The target is a GP-PDE domain-containing protein from Acholeplasma laidlawii, or possibly one domain of it: MLSTLKLKDTYKIPLLDAYIDICKTYHKEAIIELKPKFSLDQIKFFIEKIEAHDYLDHVIFISFHRENLVQLKSILKICNIQILTDTFDEDIFNFLIKHRFDLSIHHSQVTKDLINLLHKNDIKISTWTVNDKVLMESLAKLGIDYITTDGI

The starting design is a 64-residue minibinder: MKTRYVDTFPLDALDDLDLDEEALFRRLRRIAPGVDPDDPNIITREDVRAAVRRARARARAARR

This is the structural model for those sequences.
């Protein structure tokens, strides 16, 4: 634990703090991606820093690594979690149901049938990365919950 | 059910010193279709700069 405190300037913690502060000021969802597989102690450290903002109910944690998300849920009993995936199958669906996670999937895999299936089960769906306005509008009309974009 | 347009903050590299207030601003200023560009709540470069400066000052104070 002491080594993580000595490294906090190199961990982008000030930038994370600024990101959450600005999201809170402007009432925006804060989306935090756990990119590598983290240890439990590292996840506890990130949670401590994020909780300090008193904004957790508007934070969404995402990761391609299921282990990160299960560990987050074990610590933060109530939190918004999405699994990042390139494809959708029965294994992913069963995992979403088991853990009550939401889905974040590549836009090429999004269909109305997928959105309807997930919404019927009270699961939200996000998609990425969409920069084309026509595609954004068509996905919104289908009922997608979140669109990750690089800009207009 | 209104679609929300979002950006992400990556927790990955220990040595990502190139992610600075300008990169953070570019991530945060991404706007949804139909957002009024004259909206007084549009995030400005100065807002991001100030937030980063405050966060860095807090981090330095904590090391004292």
């Amino acid at each position: 634990m002491l080594s993580t405190l000595k490294l906090k300037d190199t961990y982008k913690i000030p930038l994370l703090d600024a990101y959450i502060d600005i999201c809170k000021t402007y009432h925006k969802e804060a989306i935090i991606e756990l990119k590598p597989k983290f240890s439990l102690d590292q996840i506890k450290f990130f949670i401590e820093k994020i909780e300090a903002h008193d904004y957790l109910d508007h934070v969404i944690f995402i990761s391609f690594h299921r282990e990160n998300l299960v560990q987050l849920k074990s610590i933060l009993k109530i939190c918004n979690i999405q699994i990042l995936t390139d494809t959708f199958d029965e294994d992913i669906f069963n995992f979403l149901i088991k853990h009550r996670f939401d889905l974040s999937i590549h836009h090429s895999q999004v269909t109305k049938d997928l959105i309807n299936l997930l919404h019927k089960n009270d699961i939200k769906i996000s998609t990425w990365t969409v920069n084309d306005k026509v595609l954004m509008e068509s996905l919104a009309k289908l009922g997608i919950d979140y669109i990750t974009t690089d800009g207009i | 059910m209104k679609t929300r347009y979002v950006d992400t903050f990556p927790l990955d590299a220990l040595d990502d010193l190139d992610l600075d207030e300008e990169a953070l601003f570019r991530r945060l200023r991404r706007i949804a279709p139909g957002v009024d560009p004259d909206d007084p709540n549009i995030i400005t470069r100065e807002d991001v700069r100030a937030a980063v400066r405050r966060a860095r000052a807090r981090a330095r104070a904590a090391r004292r």

The site combines exposed strand edges with a helical surface. Two binder strands, around Val6 and Phe9, pair with the target's backbone at Asp145–Thr149 and Ile31–Lys35, while the binder's helices lie against target residues Pro14 to Tyr26. All structures and binding effects described here are inferred by computation rather than observed. Each mutant is compared with the reference, the best design up to that point.

## Ala13Asp/Leu14Phe

If Ala13Asp/Leu14Phe is introduced into the binder, binding is predicted to improve. Both original loop residues only graze the target's Thr10. Asp13 now rests against target Pro36, a possible source of the gain, while Phe14 finds no stable partner. Both changes are carried forward.

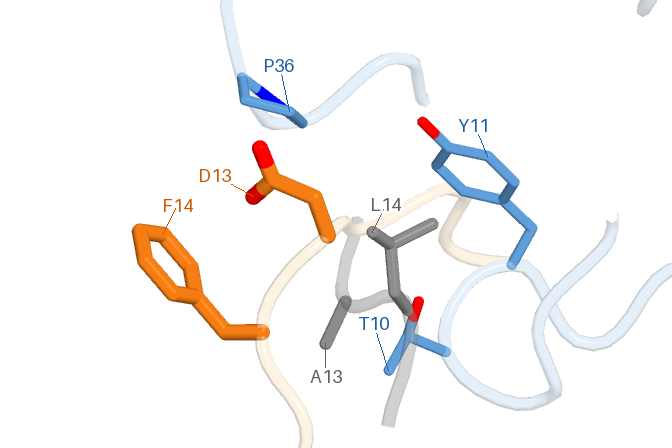
Ala13Asp/Leu14Phe near target Thr10, Tyr11 and Pro36, with old side chains gray, new ones orange and target residues blue. The close-ups each come from a single predicted structure, whose polar contacts are dashed; the text follows the consensus of the predictions, so the two can differ.

## Asp12Gly

The Asp12Gly substitution enhances predicted affinity and is retained. Position 12 gives up its packing on target Lys35, which binder Asp13 takes over, and binder Asp7 gains a salt bridge to target Lys28. Glycine's flexibility may let the loop settle better.

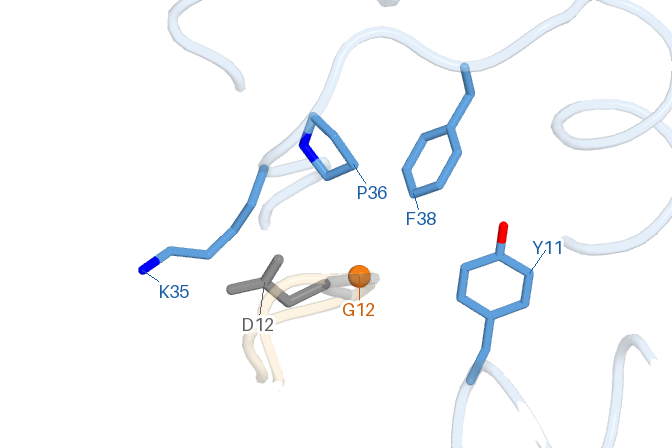
Asp12Gly beside target Tyr11, Lys35, Pro36 and Phe38.

## Leu19Ser/Ile43Asp

The affinity of Leu19Ser/Ile43Asp is estimated to be lower than that of the reference. Leu19 packs on target Leu15, and Ile43 on target Ile22, Tyr26 and Lys28, but neither polar replacement holds a contact. These largely nonpolar surfaces probably need hydrophobic cover.

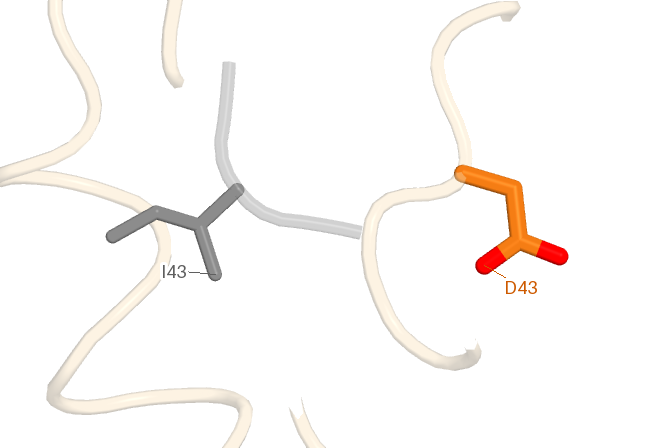
Ile43Asp, with the old binder laid onto the new pose and no target residue near enough to draw.

## Asp7Lys/Phe14Leu/Gly34Asn

The computed effect of Asp7Lys/Phe14Leu/Gly34Asn on binding is unfavorable. Lys7 trades side-chain bonds to target Tyr19 and Lys28 for hydrogen bonds to the backbone of target Thr149 and Asp150. Leu14 loses the packing that Phe14 has in the reference, on target Thr10 and Tyr11, while Asn34 meets target Lys133. The loss cannot be assigned to one change.

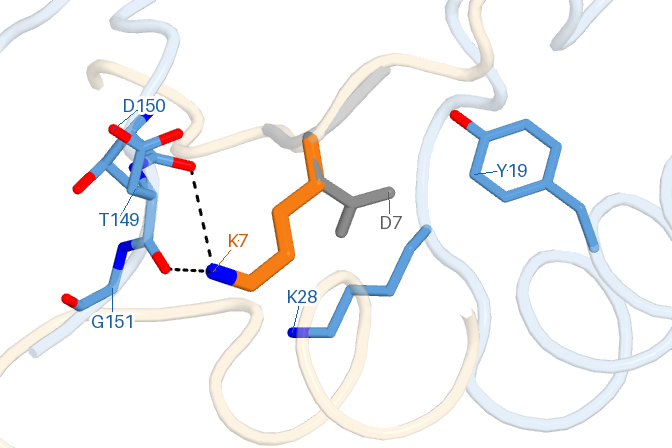
Asp7Lys among target Tyr19, Lys28, Thr149, Asp150 and Gly151.

## Met1Tyr/Pro10Tyr/Leu19Val

With Met1Tyr/Pro10Tyr/Leu19Val in the binder, binding is expected to weaken. The terminal residue remains peripheral, Val19 still meets target Leu15, and Tyr10, in the second strand, adds packing on target Glu33. However, binder Asp7 loses its side-chain bonds and binder Leu24 leaves target Tyr19, which may outweigh that addition.

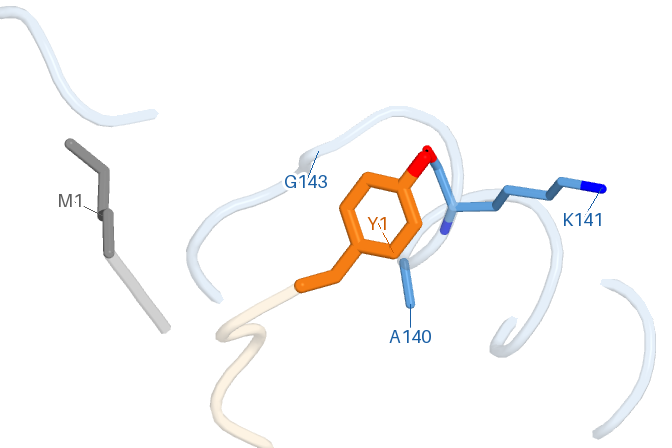
Met1Tyr near target Ala140, Lys141 and Gly143, with the old binder laid onto the new pose.

## Phe9Leu/Phe14Val/Pro33Leu

The Phe9Leu/Phe14Val/Pro33Leu substitutions reduce modelled affinity. Leu9 preserves the strand pairing and the contacts with target Leu15, Leu16 and Tyr19, though with a smaller side chain. In the loops, Val14 lets go of target Thr10 and Tyr11, and Leu33 of target Lys133 and Met136. Thinner packing is a plausible cause.

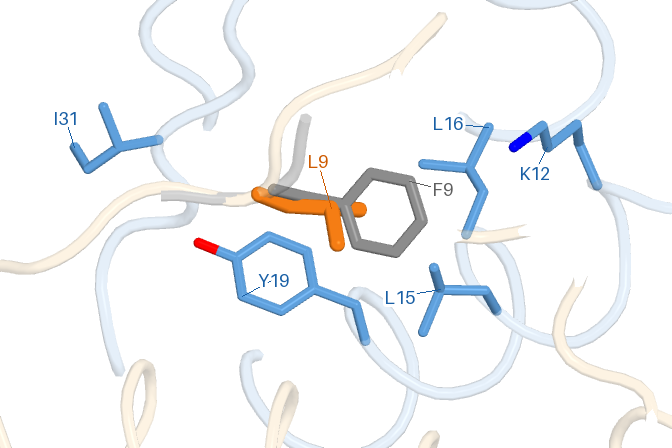
Phe9Leu against target Leu15, Leu16, Tyr19 and Ile31.

## Gly12Ile/Arg56His

The estimated affinity of Gly12Ile/Arg56His falls below that of the reference. His56, in the second helix, packs on target Pro14 as arginine does. Ile12 moves onto target Lys35, and binder Asp13 loses its salt bridge to that residue, suggesting that a hydrophobic contact displaces a more useful charge pair.

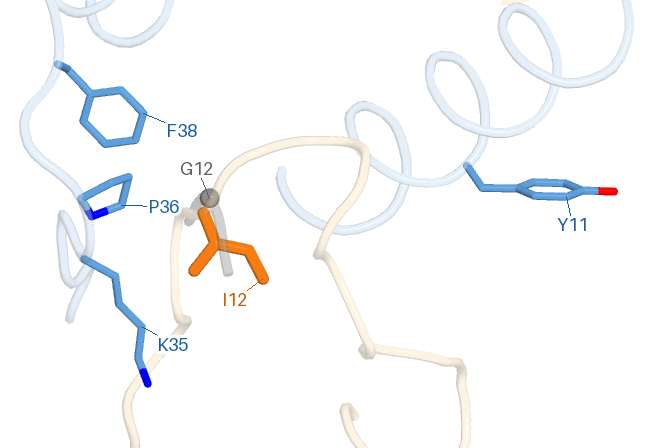
Gly12Ile beside target Tyr11, Lys35, Pro36 and Phe38.

## Asp7Lys/Leu17Asp

For Asp7Lys/Leu17Asp, the predicted effect on binding is favorable. Lys7 gives up aspartate's side-chain bonds but donates hydrogen bonds to the target backbone from Thr149 to Gly151, a role suited to its long, amine-tipped side chain. Asp17 replaces a leucine that has no steady partner and just reaches target Lys12. Both are kept, although the earlier Lys7 mutant shows that lysine alone does not guarantee a gain.

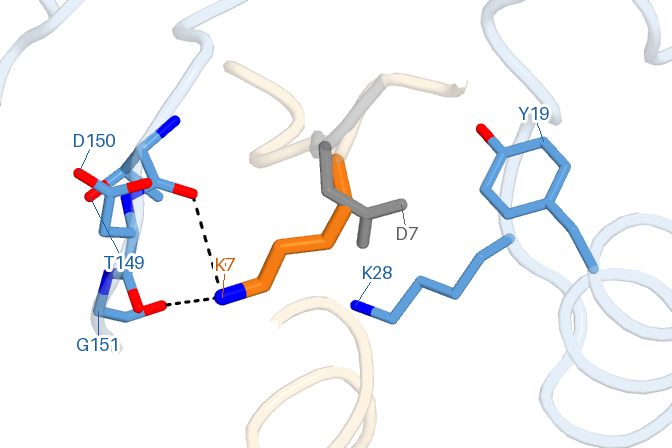
Asp7Lys with target Tyr19, Lys28 and Thr149 to Gly151.

## Arg4Met/Phe9Ile/Asp13Val

Introducing Arg4Met/Phe9Ile/Asp13Val is predicted to weaken binding. Both strands stay paired, but Met4 cannot form arginine's salt bridge to target Glu29. Ile9 gains target Ile32 while losing Leu15, and Val13 leaves target Pro36. The missing charge pair and the altered packing may both contribute.

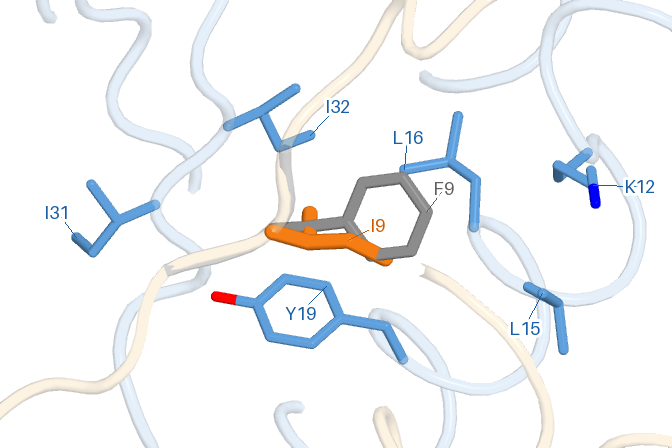
Phe9Ile among target Leu15, Leu16, Tyr19, Ile31 and Ile32.

## Tyr5Ile/Phe9Val/Leu19Ile

The Tyr5Ile/Phe9Val/Leu19Ile substitutions sharply reduce predicted affinity. No reliable bound arrangement emerges, so the new contacts are unknown. In the reference, Tyr5 covers target Met136, Ile147 and Thr149, while Phe9 and Leu19 share target Leu15. Removing the aromatic ring from both strands may leave too little to anchor them.

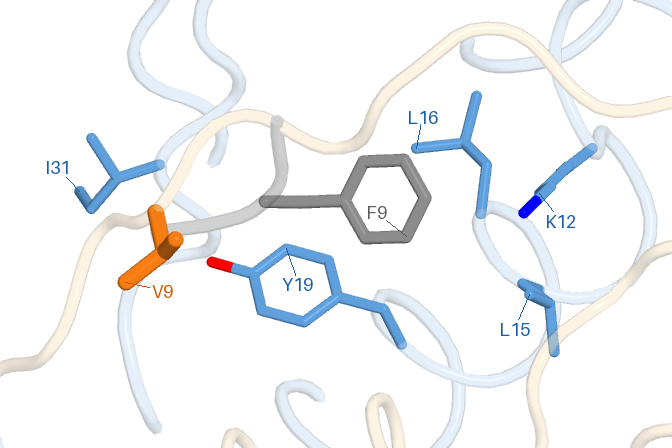
Phe9Val laid onto the earlier pose, near target Leu15, Leu16, Tyr19 and Ile31.

## Phe9Tyr/Leu28Ile/Arg30Asn

The affinity of Phe9Tyr/Leu28Ile/Arg30Asn is estimated to be close to that of the reference, which stays in place. Tyr9 keeps the ring's packing and adds a hydrogen bond to the backbone of target Leu16. In the first helix, Ile28 still meets target Tyr19 and Ile22, while Asn30 draws back from target Gly151 and Ile152. Small gains and losses may cancel.

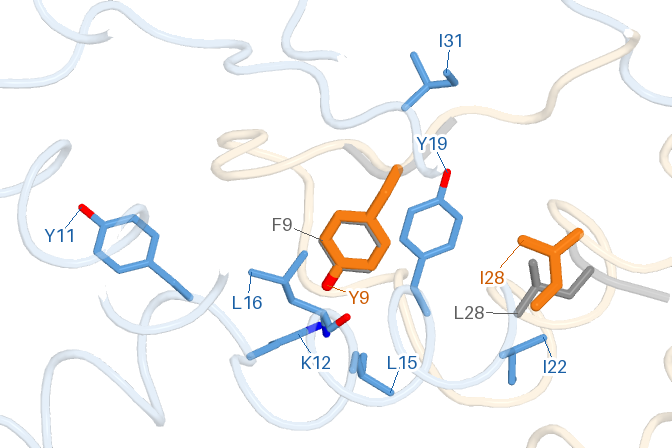
Phe9Tyr/Leu28Ile against target Leu15, Leu16, Tyr19 and Ile22.

## Ile42Lys/Val48Leu/Ala62Arg

The modelled effect of Ile42Lys/Val48Leu/Ala62Arg on binding is favorable. Lys42 only brushes target Tyr26, but Leu48 packs on target Ile22, which the shorter valine scarcely reaches. Near the C terminus, Arg62 forms a salt bridge with target Asp17 and a hydrogen bond to the backbone of target Lys12, apparently offsetting the nearby positive charge of target Lys49. The binder also shifts on the target, further blurring each change's share. All three are adopted.

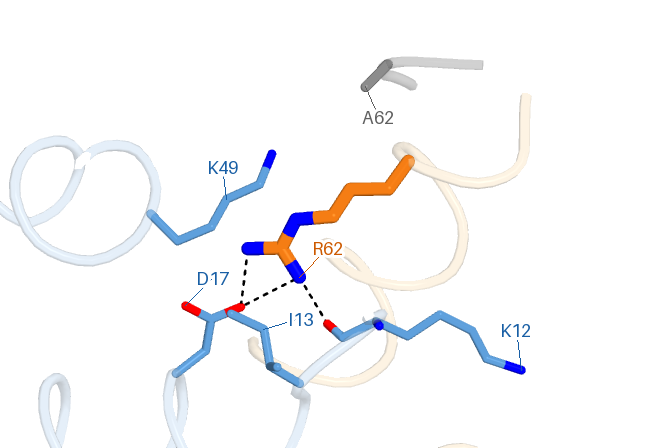
Ala62Arg near target Lys12, Asp17 and Lys49, with the old binder laid onto the new pose.

## Gly12Ser/Asp16Phe/Ile43Met

If Gly12Ser/Asp16Phe/Ile43Met is introduced, binding is expected to weaken greatly. Ser12 packs on target Lys35, and Met43 keeps target Ile22 and Tyr26. The clearest loss is at position 16, where aspartate packs on target Pro14 and Leu15 and hydrogen-bonds to the latter's backbone. Phenylalanine does neither, and the salt bridge of binder Arg62 also disappears.

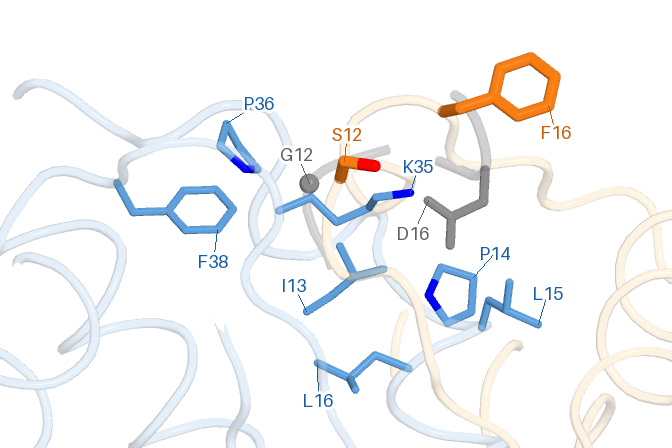
Asp16Phe and Gly12Ser with target Pro14, Leu15, Lys35 and Pro36.

## Phe14Trp/Leu28Phe

The Phe14Trp/Leu28Phe substitutions greatly reduce computed affinity. Trp14 reaches target Asp9 and Lys12, where Phe14 now has no stable contact, while Phe28 keeps target Tyr19 but loses Ala18. The binder moves, its Lys7, Phe9 and Asp16 each losing some packing, so the added bulk may force a poorer fit.

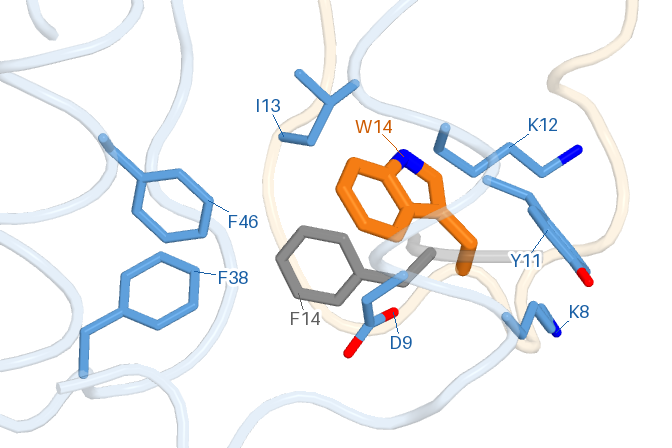
Phe14Trp near target Asp9, Tyr11 and Lys12.

## Arg27Lys/Ala59Arg

The estimated affinity of Arg27Lys/Ala59Arg is lower than that of the reference. Of these helical positions, Lys27 still packs on target Leu15 and Arg59 merely skims target Pro14. Binder Arg63 leaves target Lys12, losing packing but also a like-charge encounter. The contacts offer no clear explanation.

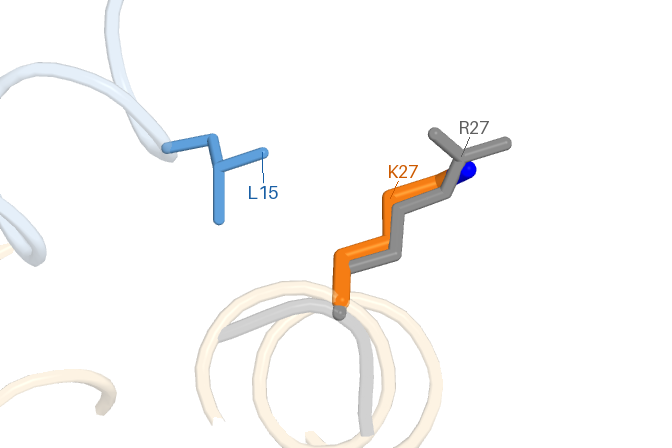
Arg27Lys beside target Leu15.

## Gly12Asp/Asp13Gly/Gly34Asn

For Gly12Asp/Asp13Gly/Gly34Asn, the predicted effect on binding is favorable, and all three changes are kept. Asp12 and Asn34 contribute little direct contact. Gly13, unlike the aspartate it replaces, hydrogen-bonds through its backbone to target Tyr11, and binder Asp15 gains contacts with target Tyr11 and Lys12. Since aspartate returns to position 12, the loop's overall shape probably matters more than that residue alone.

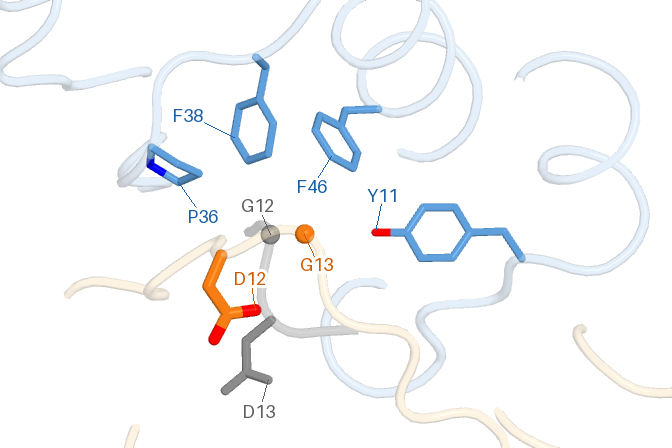
Asp13Gly and Gly12Asp near target Tyr11, Pro36 and Phe38, with the old binder laid onto the new pose.

## Ile43Leu/Arg58Met

With Ile43Leu/Arg58Met, binding is predicted to weaken. Leu43 retains target Ile22 and Tyr26, and Met58 adds packing on target Asp17 and His53. Nearby, however, the backbone of binder Thr44 loses its hydrogen bond to target Tyr26, and binder Ala51 leaves target Ala18, suggesting a less well seated second helix.

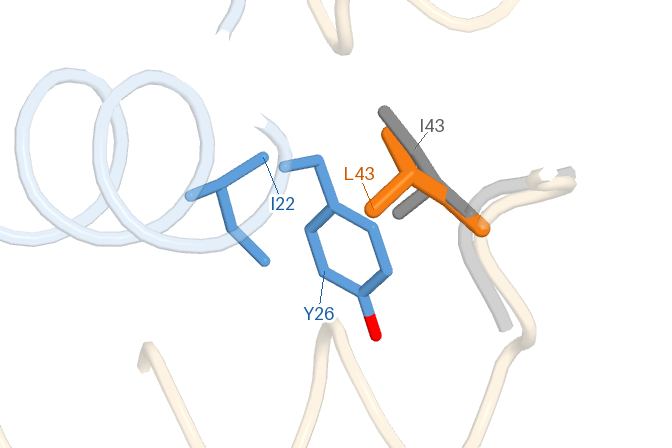
Ile43Leu against target Ile22 and Tyr26.

## Leu24Trp/Leu48Gln

The Leu24Trp/Leu48Gln substitutions strongly reduce predicted affinity. Trp24 meets the same target residues as leucine, Pro14 and Leu15, while polar Gln48 largely abandons target Ile22. Binder Gly13 and Asp15 also lose hold of target Tyr11. Crowding at one position and lost hydrophobic cover at the other could each be responsible.

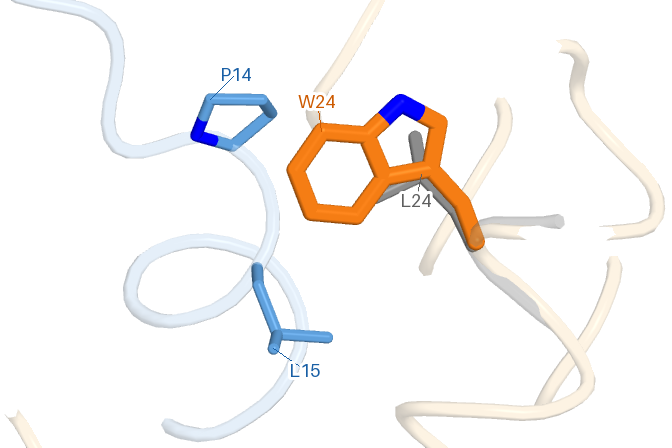
Leu24Trp against target Pro14 and Leu15.

## The resulting design

The best design overall is the Gly12Asp/Asp13Gly/Gly34Asn mutant: MKTRYVKTFPLDGFDDDDLDEEALFRRLRRIAPNVDPDDPNKITREDLRAAVRRARARARARRR

It differs from the start by Asp7Lys/Ala13Gly/Leu14Phe/Leu17Asp/Gly34Asn/Ile42Lys/Val48Leu/Ala62Arg. It is predicted to bind far better, and its interface is modelled with confidence.

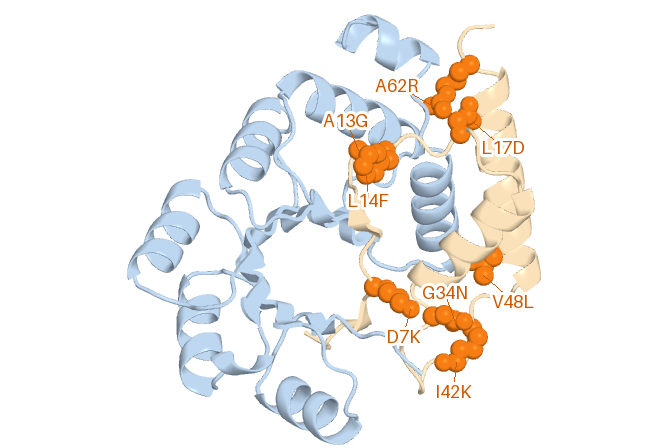
The final complex, with the target pale blue, the binder pale orange and side chains that differ from the start as orange spheres.

The predictions favor two paired binder strands with substantial hydrophobic side chains: Tyr5 on target Met136 and Ile147, an aromatic residue at position 9 on target Leu15, Leu16 and Tyr19, and Leu11 on target Phe38 and Phe46. Along the target's Pro14–Tyr26 surface, they favor medium-sized aliphatic residues at binder positions 24, 28, 43 and 48.

Around this core, the preferred polar contacts are binder Arg4 with target Glu29, binder Lys7 with the backbone of target Asp150, and binder Arg62 with target Asp17. The loop after the second strand fares best with a glycine at 12 or 13 and with Asp16 bonded to the target's backbone.

The predictions argue against smaller aliphatic residues at binder position 9, polar ones at 43 or 48, and bulky aromatics at 16, 24 or 28. Because nearly all changes are made in combination, these preferences remain inferences about individual positions.